Engineer: An arginine sits beside a hydrophobic patch on the strands of our target, the U6 snRNA-associated Sm-like protein LSm1 from Digenea.

The target sequence is: MLKRTYPGSASLFQDIGKKMIIYLRDSHIYIGYLRIIDQFGNIVIHQAVERVHVGKKFCDIHRGILIIRGENIILIGEVRSDASVEETLERVSEKEIHELQAQELASRKALARKRAQLFAERGLGIPDLSDLMLDDC

The starting design, a 93-residue minibinder, is: SAEAARMLQLIPNALDDYEIIRKKFMAGGDAQEIFALLAENDRRNAYYMREVTAARRRSRDPAFIRTLDGYRAILRLIKTAADLIRAYLLASN

Computed backbone of the complex, before any changes:
Amino acid sequence: MLKRTYPGSASLFQDIGKKMIIYLRDSHIYIGYLRIIDQFGNIVIHQAVERVHVGKKFCDIHRGILIIRGENIILIGEVRSDASVEETLERVSEKEIHELQAQELASRKALARKRAQLFAERGLGIPDLSDLMLDDC
Amino acid sequence: SAEAARMLQLIPNALDDYEIIRKKFMAGGDAQEIFALLAENDRRNAYYMREVTAARRRSRDPAFIRTLDGYRAILRLIKTAADLIRAYLLASN
């Protein structure tokens, strides 16, 4: 017995119309309503925000309608409630979150430089590319 | 401008048009009715693509041009998704 099935990412097809959270390979996080998915897992989300975190602080930055390539998606899931995030995290302004991002990046680069200096002083190579690329995530 | 605001509304409209077709298809709707909706969707999608492309050609704002290129990508994705429904129905009938 054959049923109509949407080709491609069949599990996500059931989620069309739902509010979704999407984690990308470049660490960007998007939240929005899933409108369409193709056979390659490319998606369009509507009323999208980008959720930016630094430590215990976050900001949701309005992005509108976005197309996201499936190859960049690490994890996608349904958002049931946003109220619980504010129980554990502090919402801040876009300006403040960007300032905090810049401070965090500067701190990571300083630590990575210190690690490389210490390894060079001991005659060792850089531990591995992951430490430098992660920049101490 | 009023023209820029009208361009921004085209994409939600295109997504809504496709959603109607998708829902009828998933509910097991009549294939001939869905073929007719797909044909109208193709005509509207082509119209939307021409409007977005014309707006892109007239714009001198790089940020707006990038937004319109994103809209064209969305319209192409809608076309591809609609074509998959058409192909399924043709293979099933």

How do they meet?

Analyst: All structures and binding effects here are computed predictions rather than measurements. That arginine, target Arg35, forms a salt bridge with binder Asp16. The binder's first and third helices cover target Ile36, Val44, Ile65 and Ile67 and reach the loop around target Arg4.

Engineer: What's the binding outcome of Tyr18Phe, Phe25Trp and Leu77Tyr in the binder?

Analyst: A large predicted reduction, so the start remains the current lead. There, Tyr18 hydrogen-bonds to target Tyr6, Phe25 lies against target Arg4, and Leu77 meets target Ile36, Asp38, Asn42 and Ile67. The variant has no reliable placement. Losing a hydroxyl or adding bulk could be responsible.

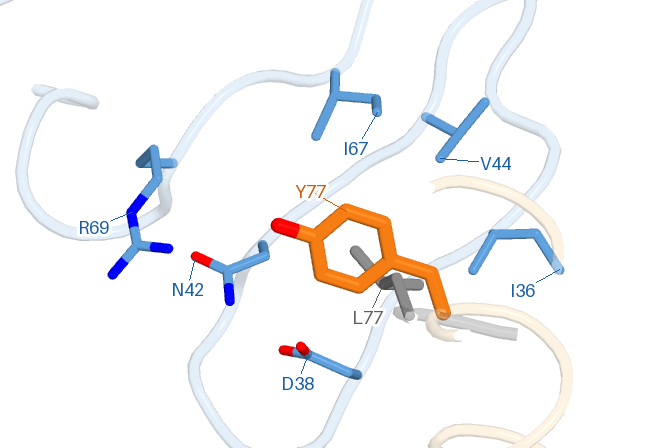
Leu77Tyr, with the old side chain gray, the new one orange, and target residues including Ile36, Asp38 and Ile67 blue. In every panel, a dashed line is a polar contact in that particular model; the text counts only contacts that most of the models share.

Engineer: Is Leu8Glu with Ala81Leu enhancing, neutral or detrimental for affinity?

Analyst: Strongly enhancing in the prediction, making this the current lead. On the first helix, Glu8 grazes target His62, Gly64 and Ile65, where leucine had no lasting contact. On the third, position 81 shifts from target Ile36 to Asp38. Binder Leu15 and Ala73 gain target Ile36 and Ile67 respectively, while Leu77 loses target Asn42. Leu81 may fill spare room, but either replacement could drive the gain.

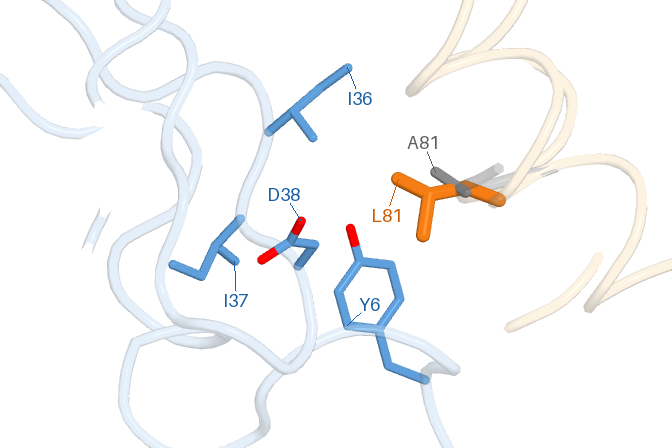
Ala81Leu with target Tyr6, Ile36, Ile37 and Asp38.

Engineer: Is the Lys24Thr variant a stronger or weaker binder than the current lead?

Analyst: Neither, it's predicted to be about on par, so Lys24 stays. Both side chains only brush target Arg4 from the first helix.

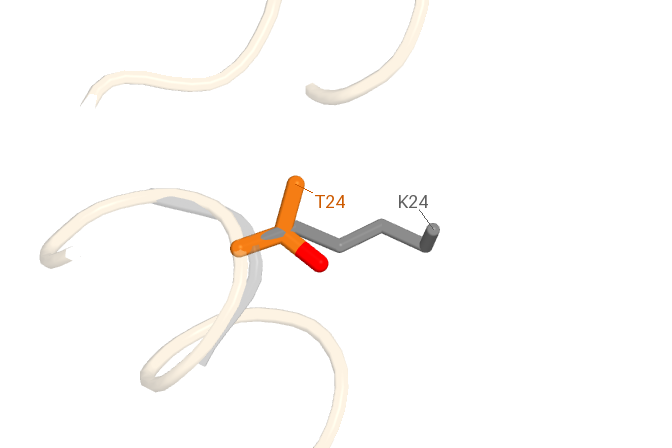
Lys24Thr, with no target residue near enough to draw.

Engineer: Is Ile11Met with Leu77Phe an upgrade?

Analyst: No, it's a predicted downgrade and is dropped. Position 11 keeps target Ile65, and Phe77 adds target Asn42, Val44 and Ile67. Binder Glu8 gains a hydrogen bond to target His62, while Ala73 loses target Ile67. The broader contact doesn't explain the decline.

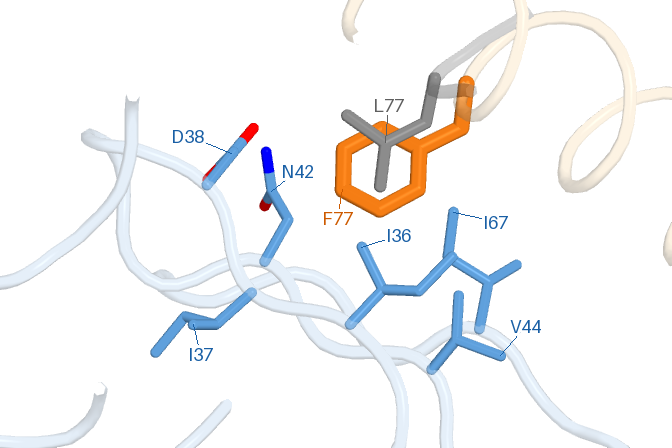
Leu77Phe with target Ile36, Asp38, Asn42, Val44 and Ile67.

Engineer: What comes of Glu8Asp, Ile11Phe and Gly28Ile?

Analyst: A large reduction in predicted binding, and none is kept. In the current lead, Ile11 rests on target Ile65, Glu8 skims that same region, and Gly28, in a loop, grazes target Arg4. The variant can't be placed with confidence, so crowding is only a guess.

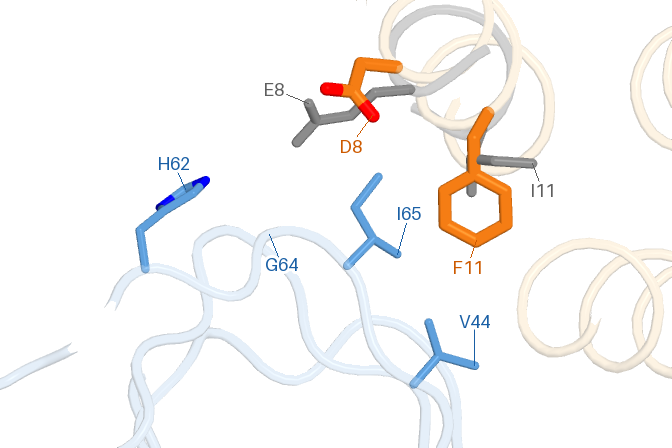
Glu8Asp and Ile11Phe laid onto the earlier design's pose, with target Val44, His62, Gly64 and Ile65.

Engineer: How would you classify Leu77Trp?

Analyst: Severely detrimental to computed affinity, so Leu77 stays. Leucine fits against target Ile36 and Asp38, whereas tryptophan yields no dependable bound structure. Its rigid double ring is probably too big for the space.

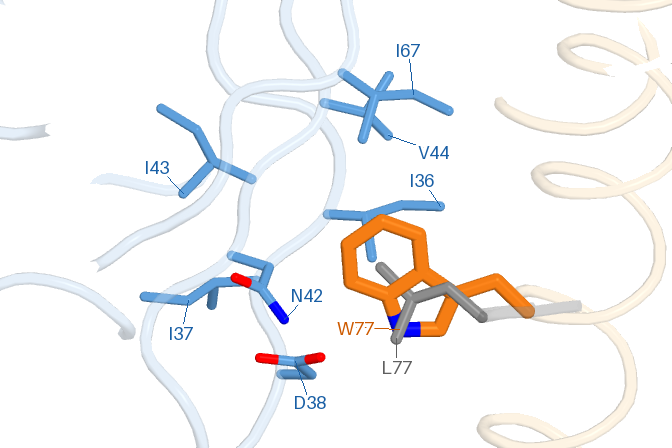
Leu77Trp with target Ile36, Asp38, Asn42, Val44 and Ile67.

Engineer: Do Leu81Phe and Leu84Val make a stronger or weaker binder?

Analyst: Much weaker, as modelled, and both are discarded. On the third helix, Leu81 meets target Asp38, and Leu84 lightly touches target Pro7 and Gln39. The new contacts are uncertain. Phenylalanine may crowd the interface, and valine generally suits helices less well than leucine.

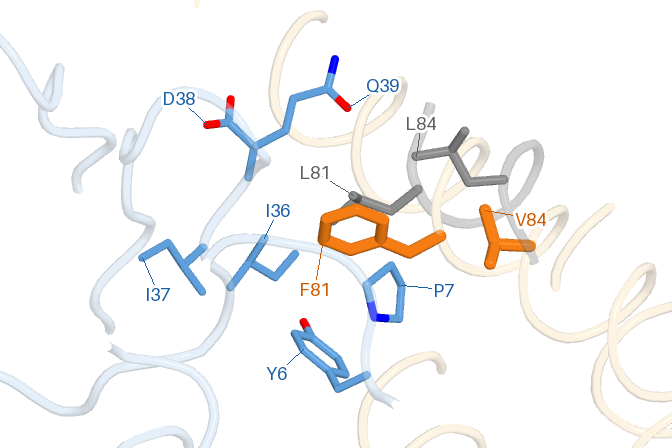
Leu81Phe and Leu84Val with target Pro7, Ile36, Asp38 and Gln39.

Engineer: Is Arg22Met an upgrade over the current lead?

Analyst: No, it's a predicted sideways move, and Arg22 remains. This first-helix position keeps target Phe13 and trades target Ile16 for Tyr6, suggesting that its charge isn't essential.

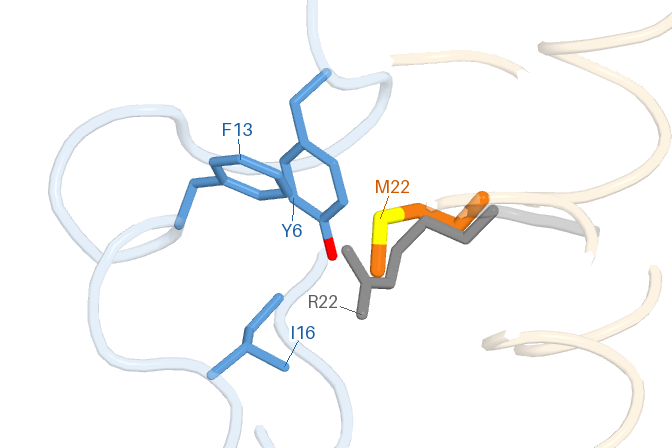
Arg22Met with target Tyr6, Phe13 and Ile16.

Engineer: What's the binding outcome of Leu84Gln?

Analyst: A predicted improvement, and it becomes the current lead. Leucine only skims target Pro7 and Gln39, while glutamine settles against that proline. A polar amide may suit this edge of the interface better.

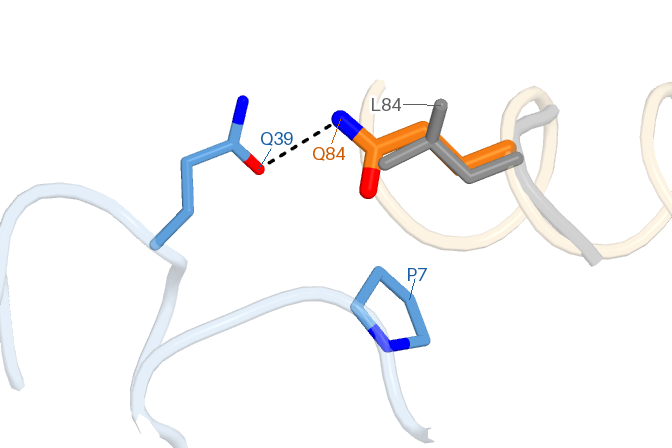
Leu84Gln with target Pro7 and Gln39.

Engineer: Are Asp16Gln and Ile74Val together enhancing, neutral or detrimental?

Analyst: Highly detrimental in the prediction, so neither carries forward. Asp16's salt bridge to target Arg35 dwindles to a faint touch with neutral glutamine. On the third helix, the shorter Val74 keeps target Val44 but loses target Ile67. Either loss could matter, and binder Tyr71 reaching target Ile65 doesn't compensate.

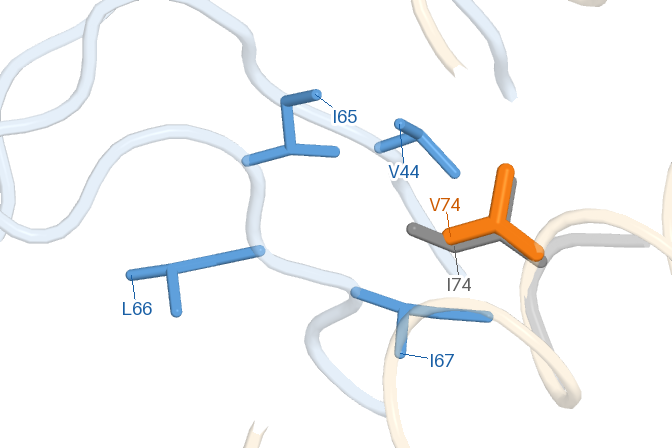
Ile74Val with target Val44, Ile65, Leu66 and Ile67.

Engineer: Is the variant with Pro12Val, Glu19Asp and Ile78Leu stronger or weaker?

Analyst: Stronger, by prediction, and all three enter the current lead. Position 12 keeps target His46 and gives up target Ile65, which binder Glu8 now lies against. Position 19 retains a salt bridge to target Arg35, and 78 stays on target Ile36. Removing proline may steady the first helix, though that replacement isn't isolated.

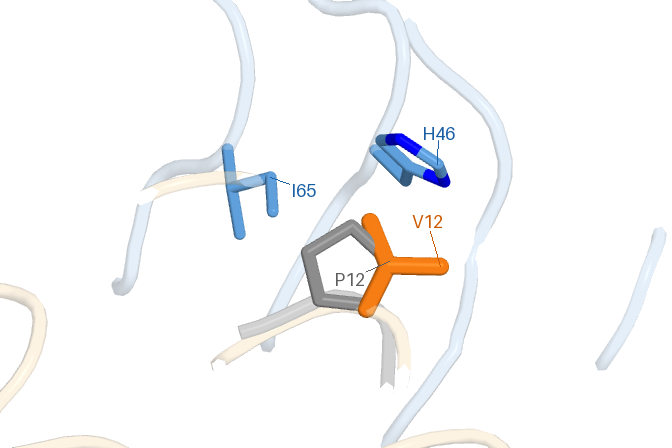
Pro12Val with target His46 and Ile65.

Engineer: Do Asp17Phe, Met26Leu and Leu77Met amount to an upgrade?

Analyst: No, predicted binding moves sideways, so the current lead stands. Position 17 has no stable target contact either way, and 26 switches from target Phe13 to Tyr6. Met77 adds target Ile37, Asn42 and Val44, while binder Ala73 loses target Ile67.

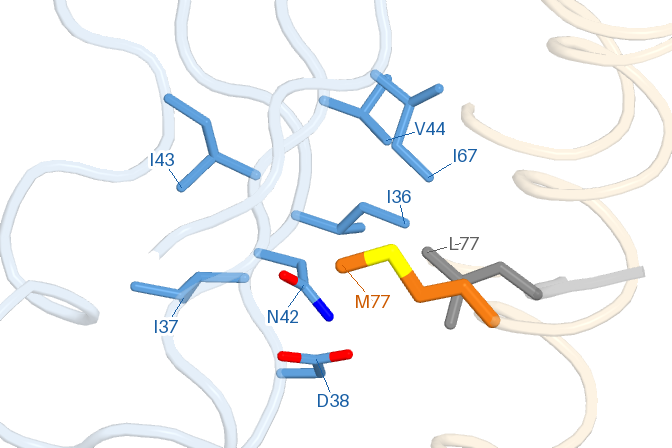
Leu77Met with target Ile36, Ile37, Asp38, Asn42 and Val44.

Engineer: How would you classify Leu77Met alone?

Analyst: Neutral for computed affinity, so leucine stays. Methionine keeps target Ile36 and Asp38 and adds target Asn42, Val44 and Ile67, without evident benefit. Its flexible chain may adapt where rings can't.

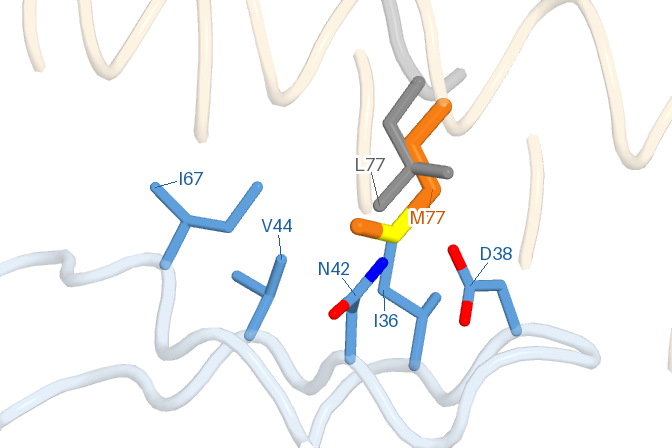
Leu77Met with target Ile36, Asp38, Asn42, Val44 and Ile67.

Engineer: And is Met26Leu alone stronger or weaker?

Analyst: Neither, it's expected to bind about equally and isn't adopted. Both residues reach target Phe13 from the first helix, so either hydrophobic chain seems adequate.

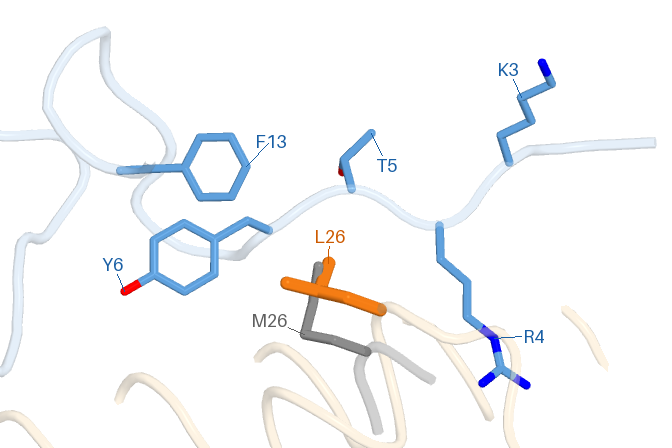
Met26Leu with target Arg4, Thr5, Tyr6 and Phe13.

Engineer: Is Gln84Leu an upgrade?

Analyst: No, it's a predicted downgrade, and Gln84 stays. In the current lead, glutamine merely grazes target Gln39. Leucine sits against target Pro7, and binder Met26 and Ile85 gain target Thr5 and Pro7 respectively. Contacts don't account for this result, but glutamine is favored in both backgrounds, perhaps because the position is partly exposed to water.

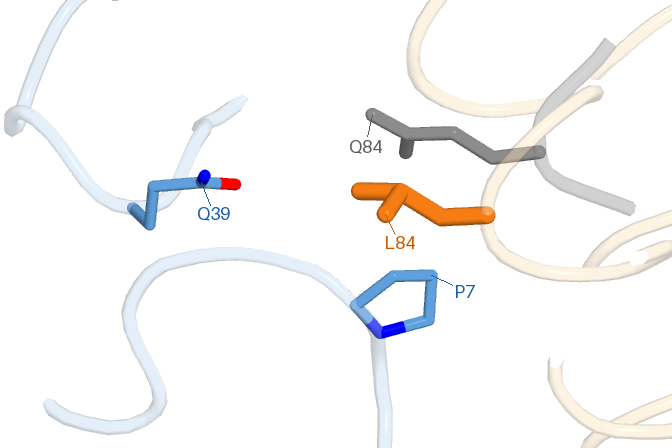
Gln84Leu with target Pro7 and Gln39.

Engineer: What's the outcome of Gly70Ser, Leu77Met and Leu78Ile?

Analyst: No meaningful shift in predicted binding, so these third-helix replacements are left out. Position 70 still brushes target Ile67, Met77 spreads further across the strands, and Ile78 nearly loses target Ile36. Target Arg35 loses its salt bridge with binder Asp19 but gains a backbone hydrogen bond with binder Leu15. The gains and losses may cancel.

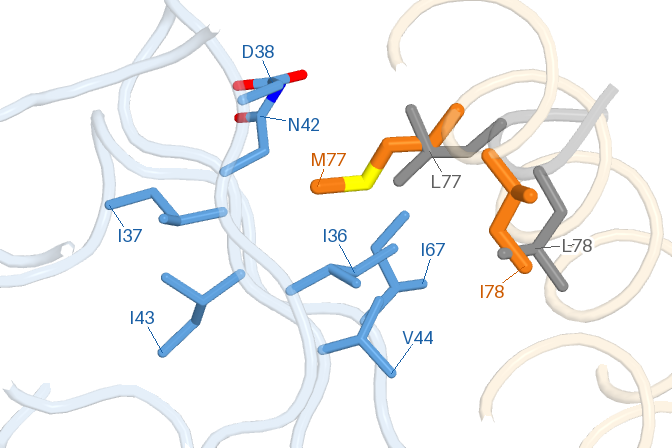
Leu77Met and Leu78Ile with target Ile36, Ile37, Asp38, Asn42 and Val44.

Engineer: Is Leu15Tyr with Tyr71His enhancing, neutral or detrimental?

Analyst: Sharply detrimental, as modelled, and both are rejected. Leu15 nestles among target Arg35, Ile36 and Val44, while Tyr71, on the third helix, hardly reaches target Ile65. The variant has no trustworthy pose. Crowding at the central position 15 is plausible, but the two effects can't be separated.

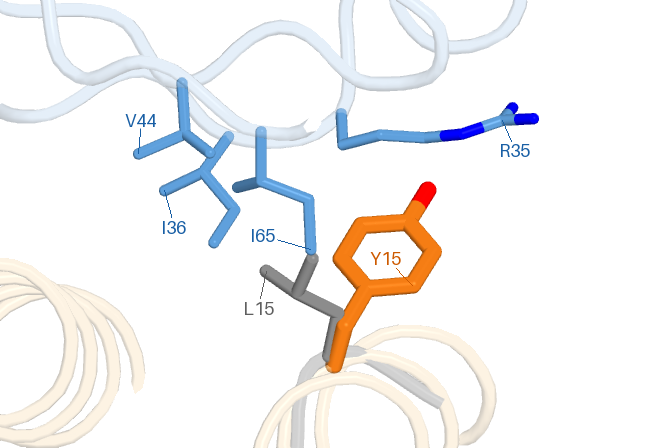
Leu15Tyr with target Arg35, Ile36, Val44 and Ile65.

Engineer: Which design comes out best overall?

Analyst: The one carrying Leu8Glu, Pro12Val, Glu19Asp, Ile78Leu, Ala81Leu and Leu84Gln. It is predicted to bind far better than the start, with a confidently modelled interface.

Its sequence is: SAEAARMEQLIVNALDDYDIIRKKFMAGGDAQEIFALLAENDRRNAYYMREVTAARRRSRDPAFIRTLDGYRAILRLLKTLADQIRAYLLASN

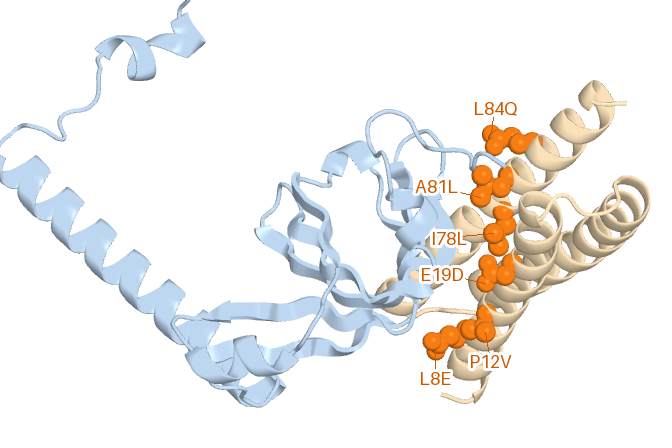
The whole final complex, with the target pale blue, the binder pale orange, and side chains that differ from the start as orange spheres.

Engineer: What does this target want from a binder?

Analyst: The predictions favor medium-sized aliphatic side chains over its hydrophobic patch. Binder leucines 15, 77, 78 and 81 surround target Ile36, Ile74 spans target Val44 and Ile67, and Ile11 and Val12 cover target Ile65 and His46. Alongside, acidic residues at binder positions 16 and 19 pair with target Arg35. Further out, binder Phe25 and Tyr88 lie against target Arg4, methionine or leucine serves at 26, and polar glutamine is preferred to leucine at 84.

They disfavor tryptophan at binder position 77. Other rings at 77, rings at 11, 15 or 81, and neutralizing Asp16 while shortening Ile74 also look risky, although that evidence comes from combined replacements. Touching more of the target doesn't by itself improve predicted binding.